Engineer: The target is a eukaryotic glutaredoxin domain-containing protein, possibly just one domain of it, and the binder is an 81-residue minibinder.

Target: MLEKSGTLAEDIVWSAINQNSLVLFSKSYCPYCKKTKETLAALGAKPLVFELDLREDGAAIQAFLFRLTRQSTVPNLFIKTKSVGGNDDVQALQRSGELVERLKKVRAIV

Starting binder: GAASKYFKSEEDYENNISALKLEYLRRKLEEARRKNADGSNEELLREAERLIERMASLPIQSEQRAALFSEFSRVIRKLMQ

The two are predicted to dock like this:
């Protein structure tokens, strides 16, 4: 039943994270997603954003993200194909200064 | 990051994602072979296979993997027309 949906979700996720330097899987109403977006925006970063609550395939995408990262929650941030994790992880990288360094390395910011 | 919570190491995460990506690419090639089972597009099918082999031979963190993934995607789109 979900096999064909799961295949399309795989196409979307693989295309997104292999072809873009910064990708955020999100839900439009989520306060932690909002905080992650604000942190990235303050650094001048502009992620490719997928609002999973606004997509018919959102649940299939989230299930595939669990297979990749073992994280079932949003926000779910990727820098290239490397999983950063959720908002707590983003804030930890921001506090350490590593977030800026990683974003510059992949040219997600100048 | 994600590795510290759910995987034994960053290397373990990278191996997982690499294995899943190669499985995905091989499935896409198999679909393309079935669509072109009449013997058409053999050169493109061979090229797609070589791109997978090239990606598998590179270090997981190689910058060339993204370009090879993009090229593979273009070849698959032609094969699936």

What does the site look like?

Analyst: The target offers a helical face bearing Glu10, Asp11, Trp14 and Asn18, a stretch from Phe64 to Gln71, and a loop and strand from Lys80 to Gly85, with Asp89 nearby. All structures and binding effects here are computed from predicted complexes, not measured.

Engineer: Say we give the binder threonine in place of Tyr13, tryptophan in place of Arg27 and arginine in place of Gln61. Gain, loss or no real change?

Analyst: A large predicted loss. In helix 2, Tyr13 packs on the target's Thr69 and Ser83 and hydrogen-bonds to its strand region, whereas threonine hardly reaches the surface. Trp27 gives up a salt bridge to target Glu10, Arg61 brings positive charge near target Lys82, and the binder shifts. Any of these could contribute.

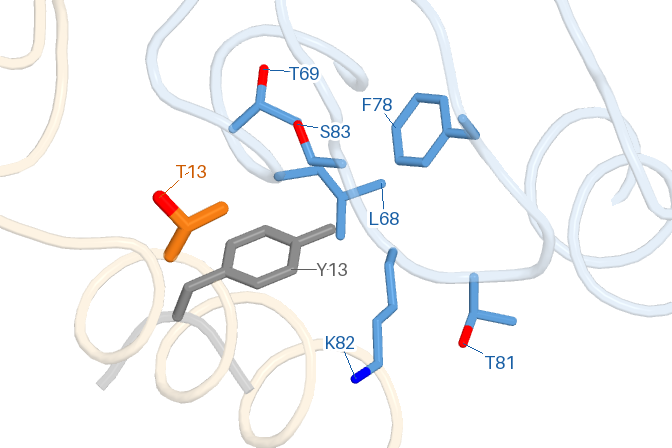
Threonine in place of Tyr13 near target Thr69 and Ser83, with the old side chain gray, the new one orange and target residues blue. Here and below, any dashes link polar atoms that lie close in one sampled model; the text goes by what most predictions agree on, which may be fewer bonds.

Engineer: Does a mutant with tryptophan in place of Tyr13, proline in place of Leu20 and asparagine in place of Lys28 gain or lose affinity?

Analyst: It is predicted to lose heavily, and no reliable binding arrangement emerges. Originally Leu20 rests on the target's Trp14, Arg67 and Leu68, and Lys28 pairs with its Asp11. Proline may disrupt helix 2, but its effect isn't isolated.

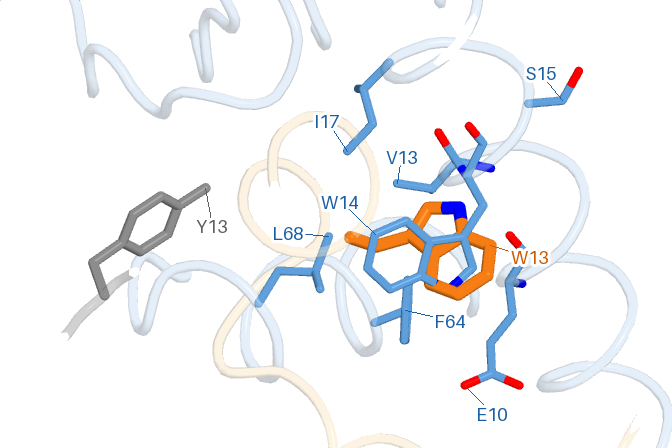
Tryptophan in place of Tyr13, overlaid on the earlier design's pose, with target Trp14, Phe64 and Leu68.

Engineer: Is affinity intact with aspartate in place of Asn15, proline in place of Ile17 and leucine in place of Gln61?

Analyst: No, predicted affinity drops sharply, again without a trustworthy pose. Asn15 and Gln61 make little contact to begin with, while Ile17 packs on target Trp14 and Thr81. That makes the helix-breaking proline a suspect, though unproven.

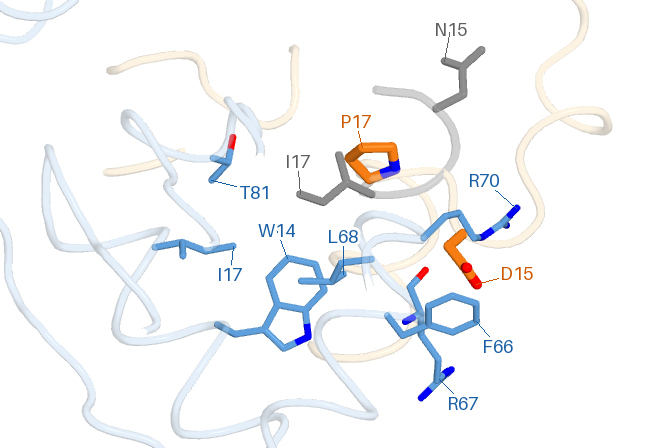
Proline in place of Ile17 and aspartate in place of Asn15, overlaid on the earlier pose, with target Trp14, Leu68 and Thr81.

Engineer: Suppose we use only phenylalanine in place of Tyr13. What happens to binding?

Analyst: A predicted loss. The ring still packs on target Thr69 and Ser83, but the hydrogen bonds to the backbone of Thr81 and Ser83 disappear. The hydroxyl apparently helps anchor it.

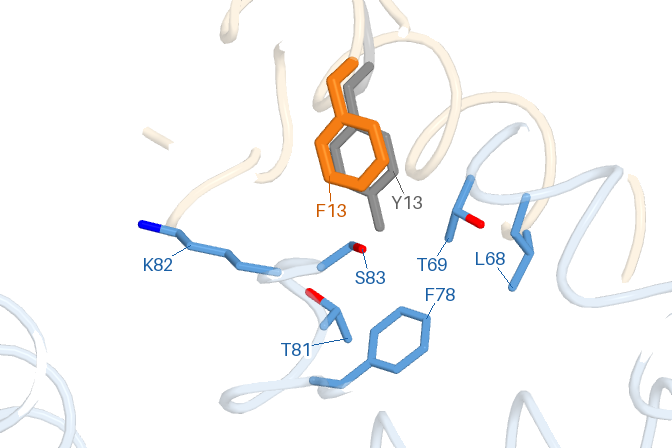
Phenylalanine in place of Tyr13, with target Thr69, Thr81 and Ser83.

Engineer: Is affinity higher or lower with arginine in place of Phe7?

Analyst: Much lower, by prediction. This loop phenylalanine lies against target Thr69 and Arg70, while arginine finds no stable partner. The binder shifts, its Tyr6 leaves target Arg70 and Gln71, and its Lys5 parts from target Asp89. The ring probably steadies this whole end.

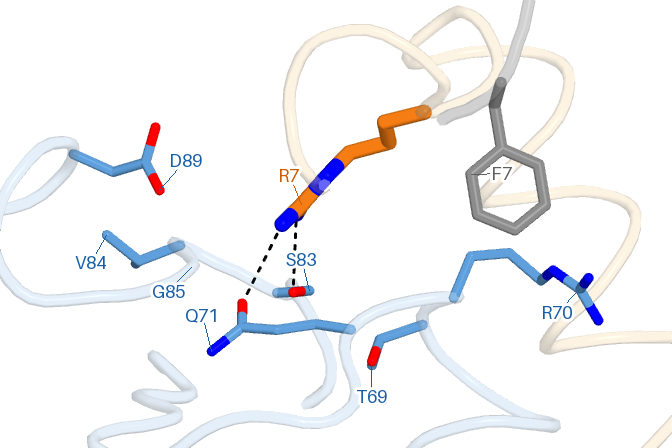
Arginine in place of Phe7, with target Thr69, Arg70 and Gln71.

Engineer: Does proline in place of Ala2 leave affinity intact?

Analyst: Yes, predicted affinity is about the same. Packing moves from target Ser83 to Val84 and Asp89, and proline is often tolerated at the start of a helix, as here. The starting design remains the incumbent.

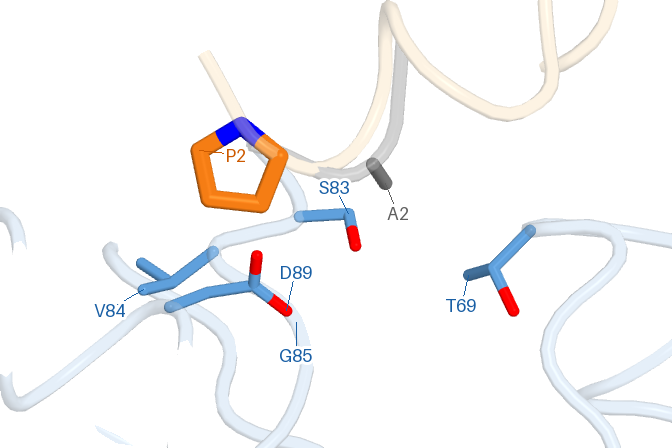
Proline in place of Ala2, with target Ser83, Val84 and Asp89.

Engineer: Say we put tyrosine in place of Ala66. Gain or loss?

Analyst: A predicted gain. From helix 4, alanine only grazes target Asn18. Tyrosine packs on Asn18, Lys80 and Thr81 and hydrogen-bonds to Thr81, which seemingly outweighs a few contacts lost along binder helix 2. This mutant becomes the incumbent.

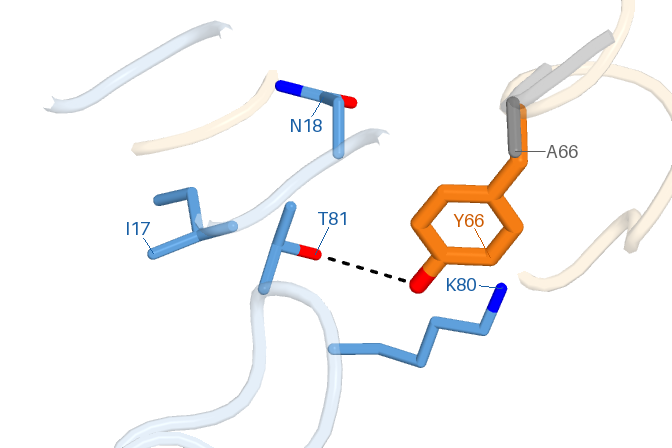
Tyrosine in place of Ala66, with target Asn18, Lys80 and Thr81.

Engineer: Against that incumbent, does affinity rise or fall with histidine in place of Asn16, isoleucine in place of Leu20 and glutamine in place of Lys21?

Analyst: It is predicted to rise. Asn16 only brushes the target, whereas histidine hydrogen-bonds to its Arg67 backbone and packs on Leu68. Ile20 extends the leucine's contact with target Trp14 to Phe64, Arg67 and Leu68. Gln21 keeps the lysine's Trp14 packing and Asn18 hydrogen bond, and binder Glu23 now pairs with target Arg67. Fuller coverage of this largely hydrophobic patch may explain it, though no single mutation can be credited. All three join Tyr66 in the incumbent.

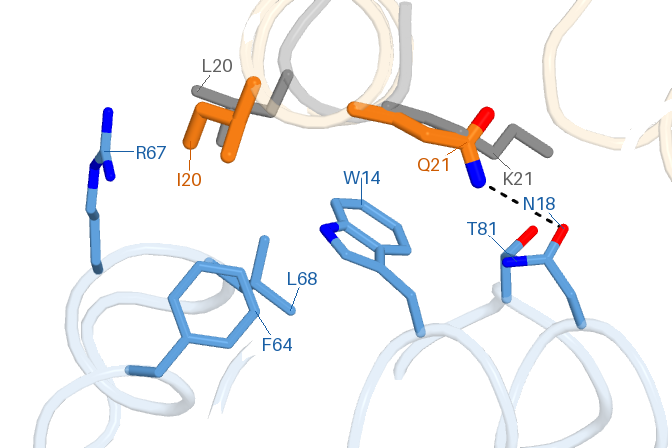
Isoleucine in place of Leu20 and glutamine in place of Lys21, with target Trp14, Asn18, Phe64 and Leu68.

Engineer: Does affinity hold with leucine in place of Phe69?

Analyst: No, the predicted drop is large. The helix 4 phenylalanine touches both Trp14 and Asn18 on the target, but leucine keeps only Asn18. Reaching the tryptophan seems to take the larger ring. The binder's distant Gly1 and Ala2 also lose contacts, for no evident reason.

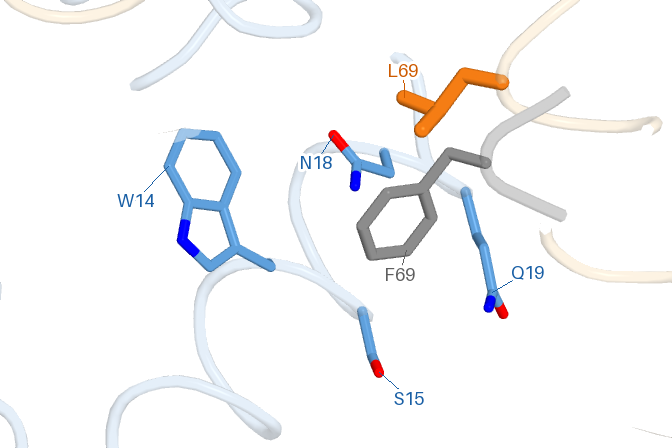
Leucine in place of Phe69, with target Trp14 and Asn18.

Engineer: Suppose we combine tyrosine in place of Phe7, lysine in place of Arg27 and leucine in place of Ile60. Which way does binding go?

Analyst: Down, in the prediction. Tyr7 keeps target Arg70 and bonds to the Leu68 backbone, but loses Thr69. Lys27 preserves the salt bridge to target Glu10, and loop residue 60 moves from target Trp14 to Thr81. Either lost packing contact could matter.

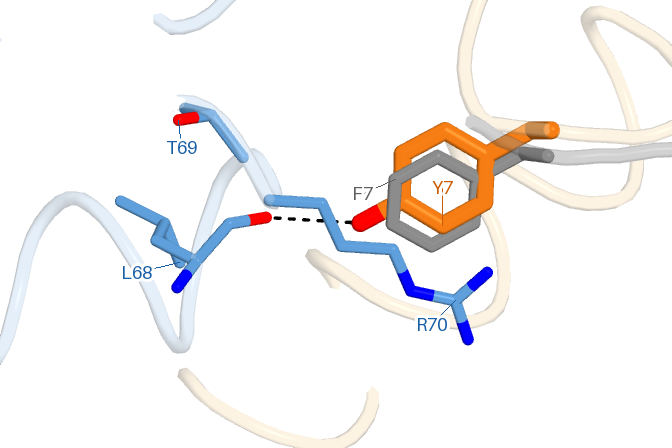
Tyrosine in place of Phe7, with target Leu68, Thr69 and Arg70.

Engineer: Do we gain or lose affinity with glycine in place of Tyr6, proline in place of Tyr66 and arginine in place of Glu71?

Analyst: We are predicted to lose it. Gly6 retains a backbone hydrogen bond to target Arg70 but has no ring to lay on Arg70 and Gln71. Pro66 gives up target Lys80 and Thr81 and scarcely meets Asn18. Binder position 71 has no lasting contact either way, so the missing tyrosines are likelier causes.

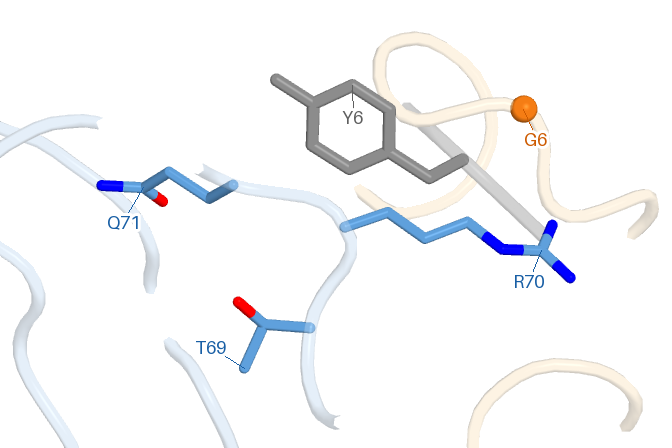
Glycine in place of Tyr6, with target Arg70 and Gln71.

Engineer: Is affinity preserved with threonine in place of Tyr6, glutamate in place of Tyr66 and serine in place of Phe69?

Analyst: No, predicted affinity falls steeply. Thr6 keeps only its packing on target Arg70, and Ser69 loses target Trp14. Glu66 forms a salt bridge with target Lys80, but that apparently cannot make up for removing three aromatic rings.

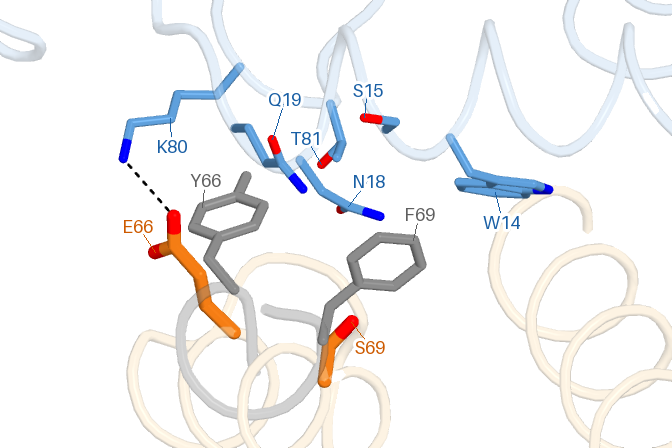
Glutamate in place of Tyr66 and serine in place of Phe69, with target Trp14, Asn18 and Lys80.

Engineer: Say we use isoleucine in place of Phe7. Gain, loss or neither?

Analyst: A predicted loss. Isoleucine touches target Arg70 but misses Thr69, as the arginine and tyrosine do, and binder Tyr6 loses its backbone bond to Arg70. Shape seems to count here as well as hydrophobicity.

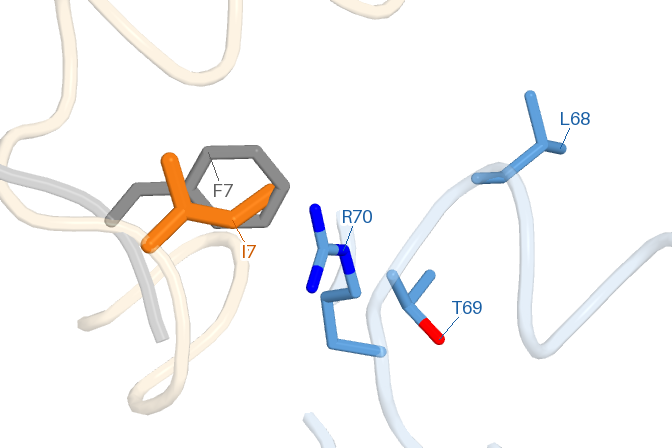
Isoleucine in place of Phe7, with target Thr69 and Arg70.

Engineer: Does lysine in place of Arg27, on its own, gain or lose affinity?

Analyst: Neither, by prediction, and the incumbent stays. Both side chains pair with target Glu10, and lysine's avoiding the like charge of target Arg67 brings no clear benefit. This suggests that the earlier loss involving Lys27 comes from Tyr7, Leu60 or both.

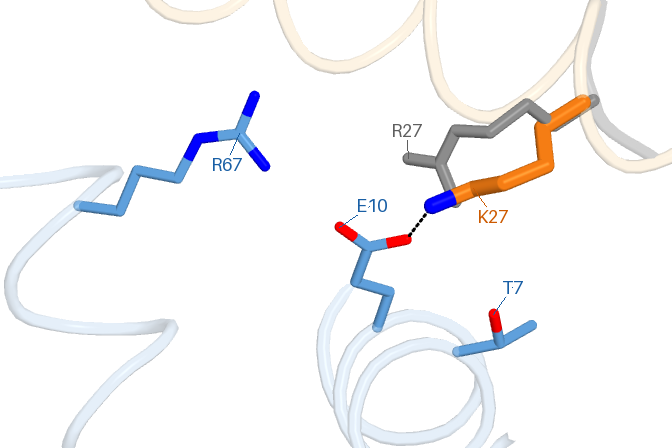
Lysine in place of Arg27, with target Glu10 and Arg67.

Engineer: Is affinity intact if the binder has tryptophan in place of Glu10, tyrosine in place of Ile17 and methionine in place of Gln61?

Analyst: No, it is predicted to drop. Tyr17 adds target Trp14 and Thr81 to the isoleucine's contact with Leu68. However, target Lys82 loses both a salt bridge from binder Glu10 and a hydrogen bond from Gln61. Trp10 finds no firm contact and Met61 merely packs, so the lost polar partners may outweigh the added surface.

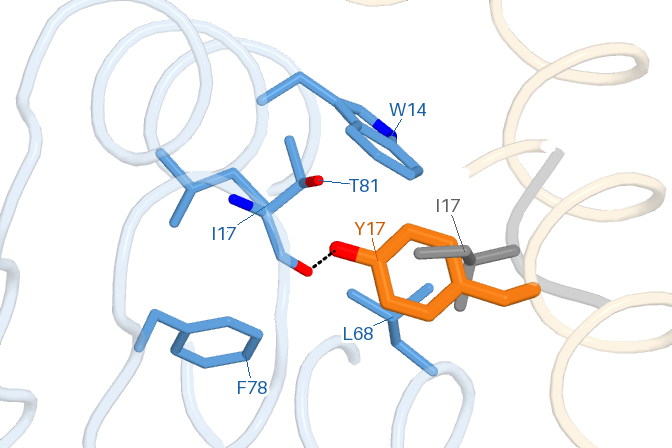
Tyrosine in place of Ile17, with target Trp14, Leu68 and Thr81.

Engineer: Suppose we try valine in place of Ala2, glutamate in place of Tyr6 and leucine in place of Glu14. Gain or loss?

Analyst: A predicted loss. Val2 lacks the alanine's contacts with target Thr69 and Ser83. Glu6 packs on target Arg70 but loses Gln71 and the backbone bond. Leu14 rests against target Lys82 without the salt bridge. Their individual shares can't be separated.

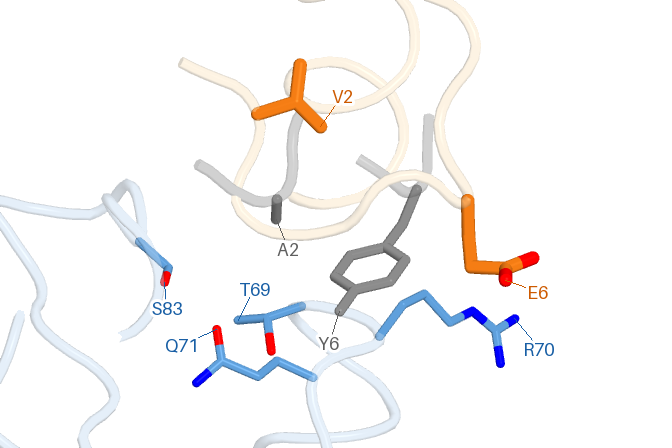
Glutamate in place of Tyr6 and valine in place of Ala2, with target Thr69, Arg70, Gln71 and Ser83.

Engineer: Which design comes out best overall?

Analyst: The one carrying His16, Ile20, Gln21 and Tyr66. It is predicted to bind far better than the start, with a confidently modelled interface.

Final binder: GAASKYFKSEEDYENHISAIQLEYLRRKLEEARRKNADGSNEELLREAERLIERMASLPIQSEQRYALFSEFSRVIRKLMQ

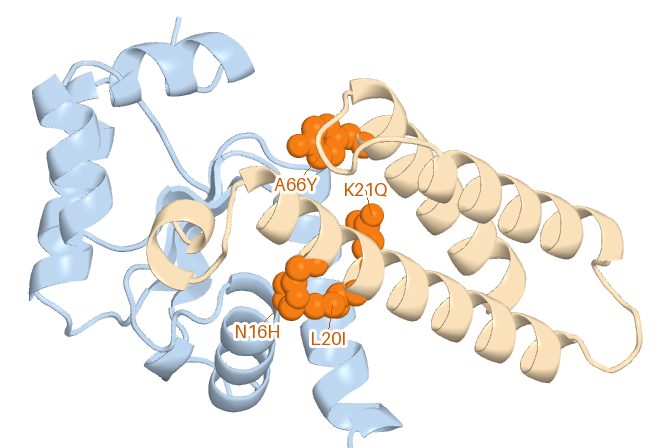
The whole final complex, target pale blue and binder pale orange, with side chains that differ from the start as orange spheres.

Engineer: So what does this target want from a binder?

Analyst: The predictions favor well-fitted aromatic rings: binder Phe7 on target Thr69 and Arg70, Tyr13 with its hydroxyl at the Thr81 backbone, Tyr66 across Asn18, Lys80 and Thr81, and Phe69 on Trp14. Single mutations support each of these.

Less directly, they favor binder Tyr6 on target Arg70 and Gln71, His16 and Ile20 around target Leu68, and Gln21 bonding to target Asn18. Acidic or polar binder residues at 10, 14 and 61 suit target Lys82, while arginine or lysine at 27 suits target Glu10.

They argue against shrinking the rings, altering Phe7 or placing positive charge beside target Lys82, and probably against proline within the binder's second helix.